# A nanobody against the carrier domain of linear gramicidin synthase

The starting design is a 124-residue nanobody that sits against a mostly helical face of its target, a carrier domain of linear gramicidin synthase subunit C from Brevibacillus parabrevis.

Target sequence: EPRNQAEELIASIWSQVLGVEKVGIHDNFFELGGHSLLATRVISRLREVFGVEQSVRSIFEHPTIDAWSEQTAALQ

Starting nanobody: QVQLVESGGGLVQAGGSLRLSCAASGFTFSDSIMGWYRQAPGKQRELVAAIDSDGDTDYGDSVKGRFTISRGNAKNTVYLQMNSLSVEDTAVYYCARFDFDGGTYLDPNGYDYWGQGTQVTVSS

Co-folded model of the target and the binder:
């Protein structure tokens, strides 16, 4: 489950794009039904909402919310 | 050197069909996300269809159910089967390769290479 407001917002974005009601921070994007096209939509929303410069590649390299959030924070 | 070459365009009667091809070279095609976009006179480019390396697809709302994108990785080619064509489908159709460092497949600015385009004209 999300641990803070940032993770809650990321989970909400994944939920909207994937069409899945609940997204946990340890759920794998691709196991939830994600694929490359949906990853581009997620990253576009995350860039807009958080002002980050992460690319679609970041979802492939870090396919859970907790891993993605940690890597993105480390790059800031 | 990345090259994308569209073919198969032309003049077709309303209700008819066309199949577009885009031959790709200069990159690892099987790993790519590819898209078809179109631009009618006086309009911005709009998404027609996109396909990823696993064969997942998406379509613009106006073509959903009528157009089918597919890929032949052995031939480094992406295809667009266009059925039930109408005058509103008249446009230049472009093949494009998605840039993984770009935005989203829904935005033409997310693509780093474009073909020269092929004209499709639908007459009534």
């Amino acid at each position: 489950e999300p641990r803070n407001q940032a993770e809650e917002l990321i989970a909400s974005i994944w939920s909207q794009v994937l069409g899945v009601e609940k997204v946990g921070i340890h759920d794998n994007f691709f196991e939830l039904g994600g694929h490359s096209l949906l990853a581009t939509r997620v990253i576009s929303r995350l860039r807009e909402v958080f002002g980050v410069e992460q690319s679609v590649r970041s979802i492939f390299e870090h396919p859970t919310i907790d891993a993605w959030s940690e890597q993105t924070a480390a790059l800031q | 050197q990345v090259q994308l070459v569209e073919s198969g365009g032309g003049l077709v009667q309303a209700g008819g069909s066309l199949r577009l091809s885009c031959a790709a070279s200069g990159f690892t095609f099987s790993d790519s996300i590819m898209g078809w976009y179109r631009q009618a006179p006086g309009k911005q480019r709009e998404l027609v269809a996109a396909i990823d390396s696993d064969g997942d697809t998406d379509y613009g709302d106006s073509v959903k159910g009528r157009f089918t994108i597919s890929r032949g990785n052995a031939k480094n080619t992406v295809y667009l089967q266009m059925n039930s064509l109408s005058v509103e489908d008249t446009a230049v159709y472009y093949c494009a390769r998605f840039d993984f460092d770009g935005g989203t497949y829904l935005d033409p600015n997310g693509y780093d290479y474009w073909g020269q385009g092929t004209q499709v004209t639908v007459s009534s």

Numbering runs sequentially along each chain, with no antibody scheme. Target residues are always labelled as such, and all others belong to the nanobody.

On one side, I33 in CDR1 and D52 in CDR2 lie against target S36 and L37. D52 also hydrogen-bonds to the backbone of target S36, and D56 rests on target H35.

CDR3 covers the rest. F98 meets target T40 and V56, F100 lies on target V56 and pairs backbones with it, and the backbones of D101 and G102 hydrogen-bond to target R47. T104 sits against target T40 and S44, hydrogen-bonding to the former. Y105 spans target L37 and R41, and L106 leans on that same arginine.

All structures and binding changes here come from a computational model judging predicted interfaces, and none is measured. Each step applies one or more swaps to the incumbent, the best design so far, and is compared with it.

## The loops around target S36, L37 and R47

In step 1, D52L+D56N+D58T+D101L is expected to weaken the complex. Four aspartates go at once, including those touching target S36, H35 and R47. Leucine's side chain cannot replace the hydrogen bond from D52, which may matter, but the variant has no reliable pose in which to check.

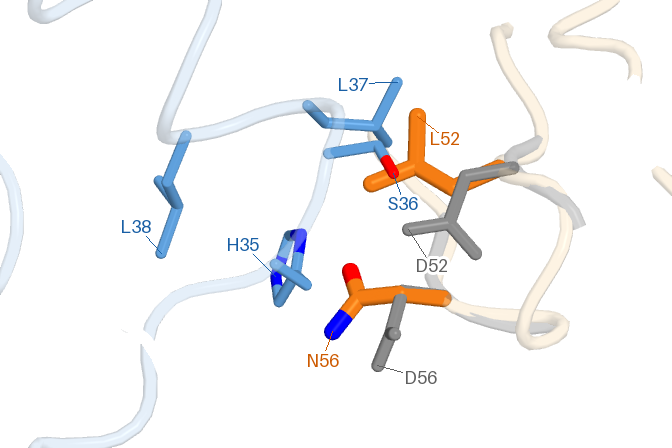
D52L and D56N overlaid on the earlier pose near target H35, S36 and L37, with old side chains gray, new ones orange and target residues blue. Only one of the repeated predictions is pictured each time, with dashes for its possible hydrogen bonds; the text counts only contacts that most of the models share.

Step 2 sets I33N+F98Q+T104Y+Y105Q against the incumbent: predicted weaker. I33, F98 and Y105 offer nonpolar surface to target L37 and V56, and polar amides are probably poor substitutes. The model cannot place this variant with confidence, so its new contacts are unknown.

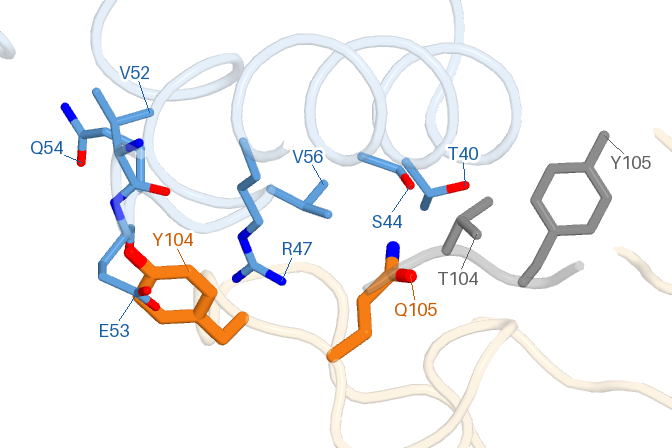
T104Y and Y105Q overlaid on the earlier pose, with target T40, S44 and R47.

In step 3, the predicted effect of T57I+G102Q is reduced target engagement. T57 only grazes target L37, while G102 bonds to target R47 through its backbone. Glutamine could in principle keep that bond, and with no dependable new pose, the contacts leave the loss unexplained.

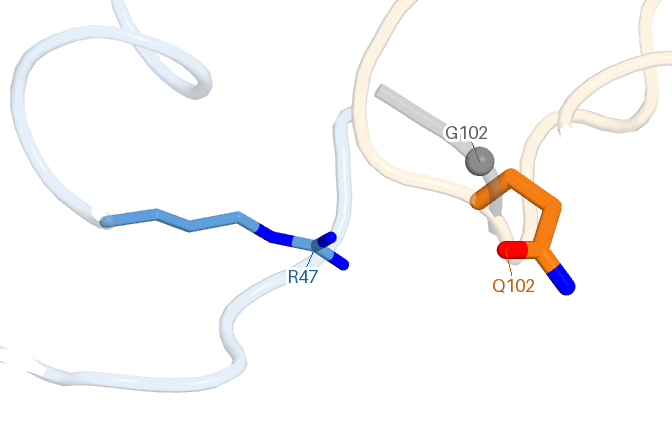
G102Q beside target R47.

Step 4 flags I33F+D56E+T104Q+Y105V as probably looser than the incumbent in the model. No clear pose emerges. Phenylalanine may crowd the spot isoleucine fills at target S36, and valine is probably too short to span target L37 and R41 as tyrosine does.

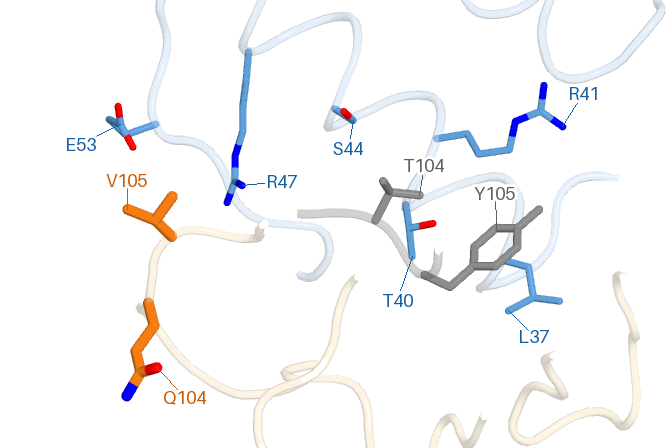
T104Q and Y105V overlaid on the earlier pose, with target L37, T40, R41 and S44.

I'd call step 5, D52M+G103A+T104E+Y105V, a predicted loser for binding. It replaces the side chains that hydrogen-bond to target S36 and T40, along with the ring over target L37. Any of these could contribute, and the variant's placement is too uncertain to separate them.

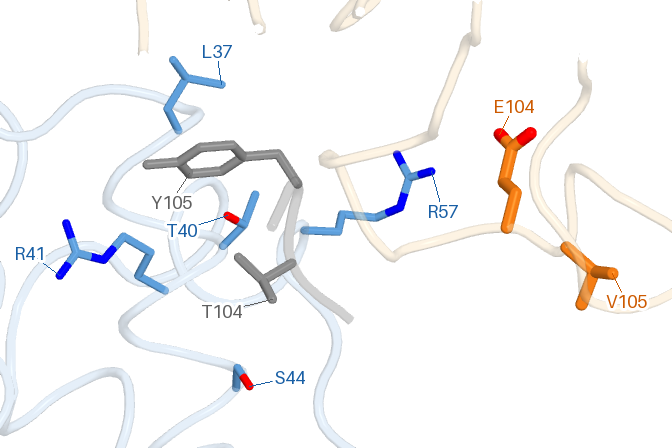
T104E and Y105V overlaid on the earlier pose, with target L37, T40, R41 and S44.

In silico, step 6, G103E, should lower affinity. G103 only brushes target T40, R47 and V56, yet this swap alone leaves the model without a convincing pose. Glycine fits tight spaces and allows unusual backbone angles, so the loop may need its small size or flexibility. The starting design remains the incumbent.

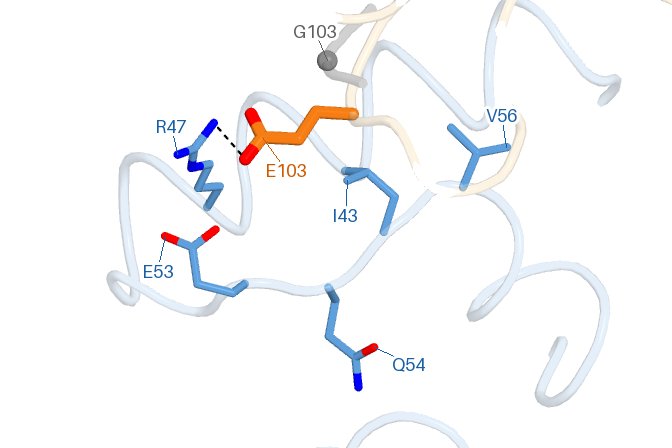
G103E with target I43, R47, E53 and V56.

## CDR3 between target R41 and R57

In step 7, F100Y+T104D is expected to strengthen the complex, and it becomes the incumbent. Y100 loses the backbone hydrogen bond to target V56 but lies against both target V56 and R57. D104 trades threonine's contacts with target T40 and S44 for packing and a salt bridge with target R41. A carboxylate suits a positively charged arginine, and an aromatic ring can lie along one, so either swap could supply the gain.

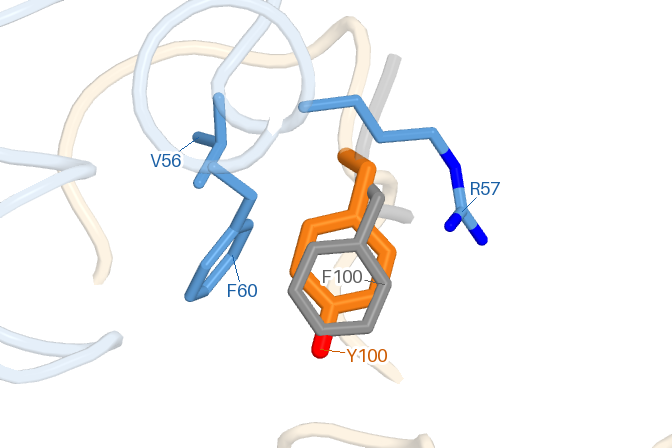
F100Y with target V56, R57 and F60.

Step 8, D58V+G103Y+Y105N+L106V, versus the incumbent: predicted far weaker, with no trustworthy pose. In the incumbent, Y105 covers target L37 and R41 while its backbone bonds to target T40. Shortening both it and L106 probably uncovers the arginine, and a ring at 103 may distort the loop.

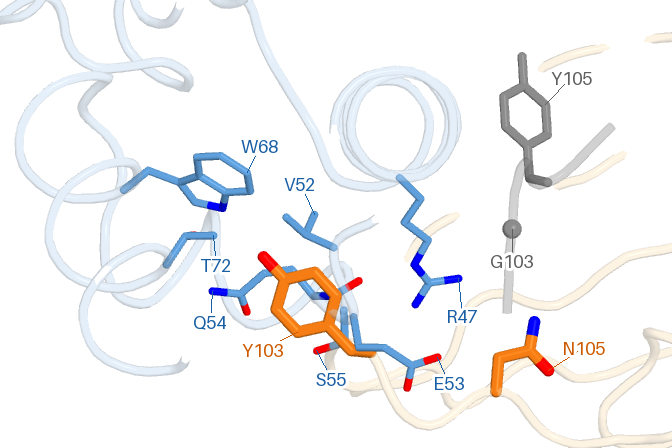
G103Y and Y105N overlaid on the earlier pose, with target R47, E53, Q54 and S55.

In step 9, I33V+D56Y+F98W+Y105L leaves modelled engagement greatly reduced. The original residues touch target H35, S36, L37, T40 and R41, and their replacements cannot be positioned reliably. The swaps at 33, 98 and 105 all stay hydrophobic, hinting that shape matters too, although the new bulk at 56 could equally be responsible.

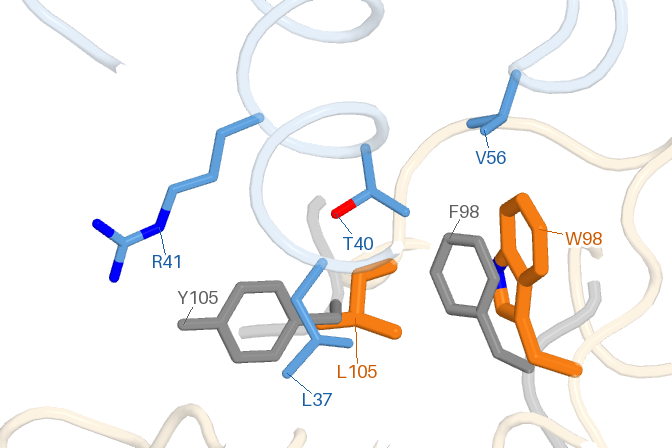
Y105L and F98W with target L37, T40, R41 and V56.

Step 10 flags G103Q+Y105Q as probably looser, by prediction. The model finds no settled arrangement. As in step 6, a long side chain replaces the glycine, and here the aromatic cover over target L37 and R41 goes as well.

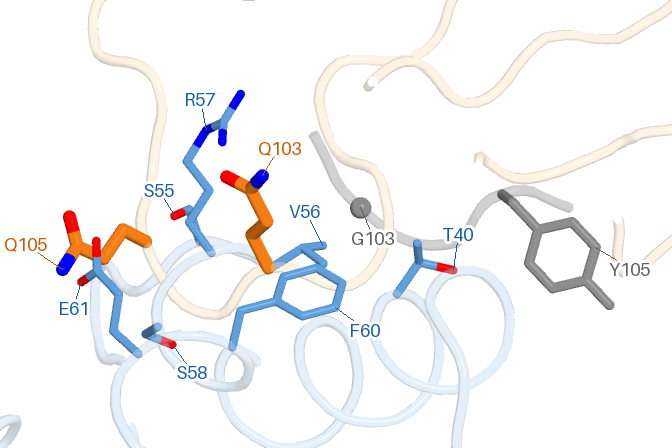
Y105Q and G103Q overlaid on the earlier pose, with target T40, V56 and R57.

I'd call step 11, S53G+D101S, neutral for predicted binding, and it is not carried forward. Position 53 loses only a glancing touch on target S36. S101 keeps the hydrogen bond to target R47, which comes from the backbone and so appears not to need aspartate's charge.

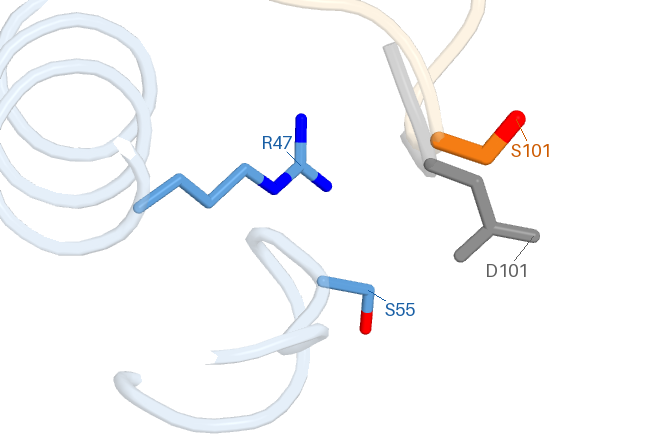
D101S with target R47 and S55.

In silico, step 12, F98G+Y100F+D101S+D104G, should lower affinity sharply. The glycines remove the ring on target T40 and the salt bridge to target R41, and no firm pose remains. They may also make CDR3 too floppy. Since step 11 tolerates D101S, that swap is a less likely cause.

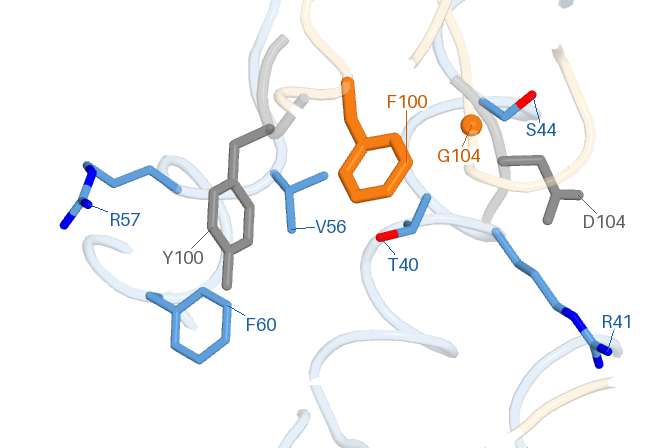
Y100F and D104G with target T40, R41, V56 and R57.

## Target H35 and the neighbouring helix

In step 13, D56N+T57F+F98L+G102Y is expected to strengthen the complex, and all four swaps join the incumbent. Each keeps its predecessor's contact: N56 rests on target H35, F57 skims target L37, L98 meets target T40, and the Y102 backbone bonds to target R47. Elsewhere, D52 shifts its hydrogen bond from the backbone of target S36 to the side chain, and D104 gains contact with target S44. A subtly better fit is plausible, but no single swap can take the credit.

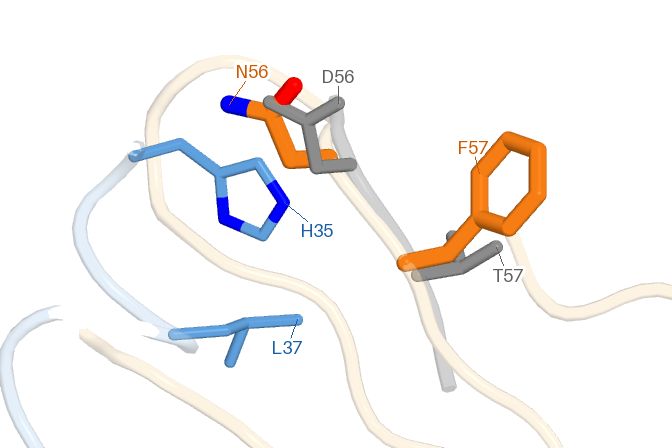
D56N and T57F with target H35 and L37.

Step 14 sets D104G+Y105R against the incumbent: predicted far weaker, with no credible placement. Target R41 loses both its acidic partner and its neighbouring ring. The incoming arginine may also repel it.

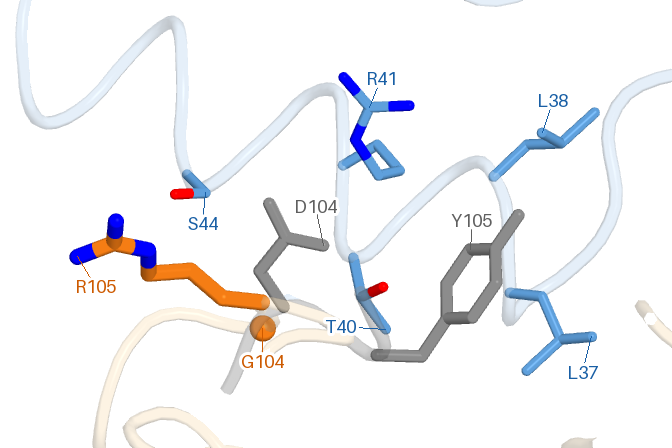
Y105R and D104G overlaid on the earlier pose, with target L37, T40, R41 and S44.

In step 15, D104Y leaves computed engagement comparable to the incumbent's, so D104 stays. Tyrosine gives up the salt bridge but spreads across target T40, R41 and S44. Meanwhile target T40 loses its contact with L98 and its bond to the Y105 backbone, and D52 returns to the backbone of target S36. Broader packing seems to offset the losses, suggesting that a charge at 104 is optional.

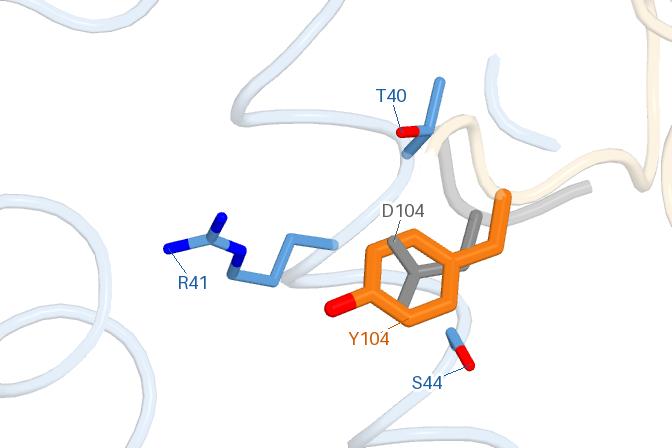
D104Y with target T40, R41 and S44.

## CDR1 at the rim

Step 16 flags S32Y as probably tighter in the model, and it becomes the incumbent. Neither serine nor tyrosine makes lasting contact with the target, and D52 loses its hydrogen bond to target S36. The gain belongs to this swap, but the contacts do not explain it. An indirect effect on loop shape is one possibility.

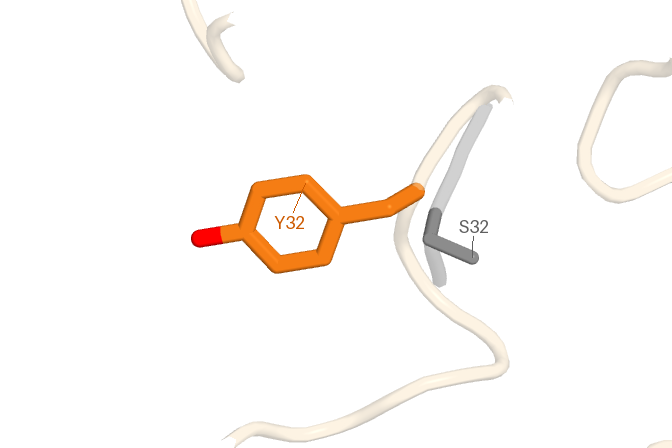
S32Y, with no target residue near enough to draw.

## CDR3 from target R41 to V56

I'd call step 17, L106D, a predicted loser for binding. Leucine leans on target R41, whereas aspartate holds no steady contact, and the Y105 backbone loses its bond to target T40. An acid near an arginine does not guarantee a salt bridge. This position probably needs nonpolar surface to lie along the arginine's side chain.

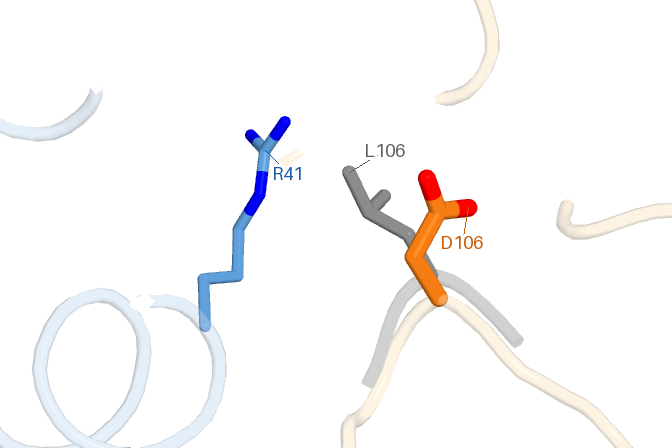
L106D with target R41.

In silico, step 18, D58F+D101I+D104L+Y105L, should lower affinity greatly. As the incumbent is now modelled, D101 touches target S55 and pairs backbones with target V56, while D104 lies against target R41 and S44 without a salt bridge. The variant cannot be placed with any certainty. Turning three aspartates hydrophobic may suit this arginine-bearing face poorly, and the Y105 ring is lost again.

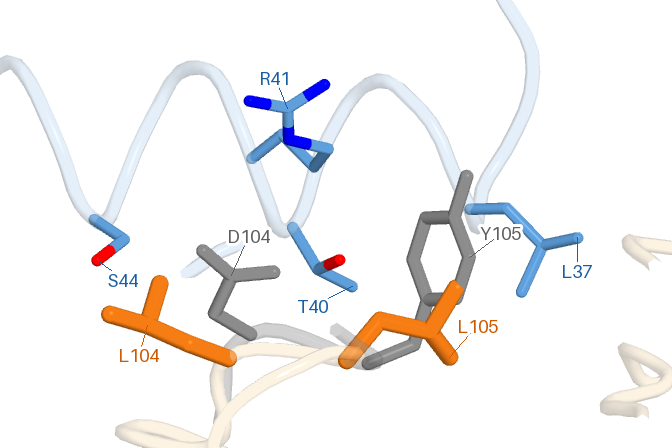
Y105L and D104L overlaid on the earlier pose, with target L37, T40, R41 and S44.

In step 19, L98F+Y100F+Y102G+D104T is expected to weaken the complex, so the incumbent stands. These swaps restore the starting CDR3. F98 still meets target T40, T104 regains its hydrogen bond there, and position 100 makes only faint contact with either ring. However, Y102 lies against target R47 and S55, whereas glycine scarcely reaches the arginine. D101 also exchanges its contacts with target S55 and V56 for a backbone bond to target R47. The weaker hold around target S55 may explain the result, though no swap is isolated.

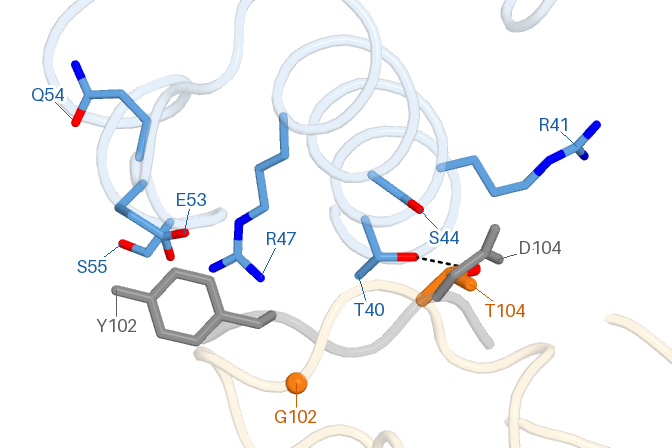
D104T and Y102G with target T40, S44, R47 and S55.

## The whole interface

The best design is the incumbent from step 16, carrying S32Y+D56N+T57F+F98L+F100Y+G102Y+T104D. It is predicted to bind far better than the start, with moderate confidence in the modelled interface.

Final nanobody: QVQLVESGGGLVQAGGSLRLSCAASGFTFSDYIMGWYRQAPGKQRELVAAIDSDGNFDYGDSVKGRFTISRGNAKNTVYLQMNSLSVEDTAVYYCARLDYDYGDYLDPNGYDYWGQGTQVTVSS

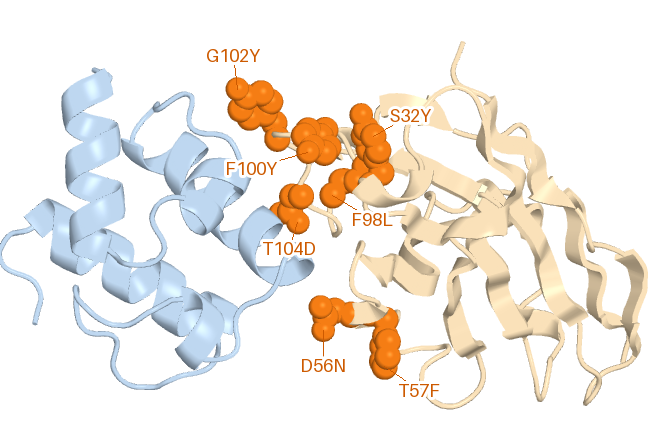
The final complex, with the target pale blue, the nanobody pale orange and side chains that differ from the start as orange spheres.

The predictions favor nonpolar cover along the target's helix: I33 on target S36 and L37, leucine or phenylalanine at 98 on target T40, Y105 across target L37 and R41, and L106 on that arginine. Position 104 accepts either aspartate or tyrosine against target R41 and S44. On one flank, polar D52 and N56 meet target S36 and H35. On the other, the Y102 ring covers target R47 and S55, and the backbone at 101 pairs with target V56. Tyrosine is also favored at 32 despite making no steady contact, while F57 and Y100 are supported only as parts of combinations.

The predictions argue against glutamate at 103 and aspartate at 106, each unfavorable alone. Combined swaps also warn, less directly, against other replacements for G103, glycine at 98 or 104, and hydrophobic residues at 52. Every variant lacking Y105 fares worse, although none changes it alone, so the predictions favor keeping glycine at 103, tyrosine at 105 and leucine at 106.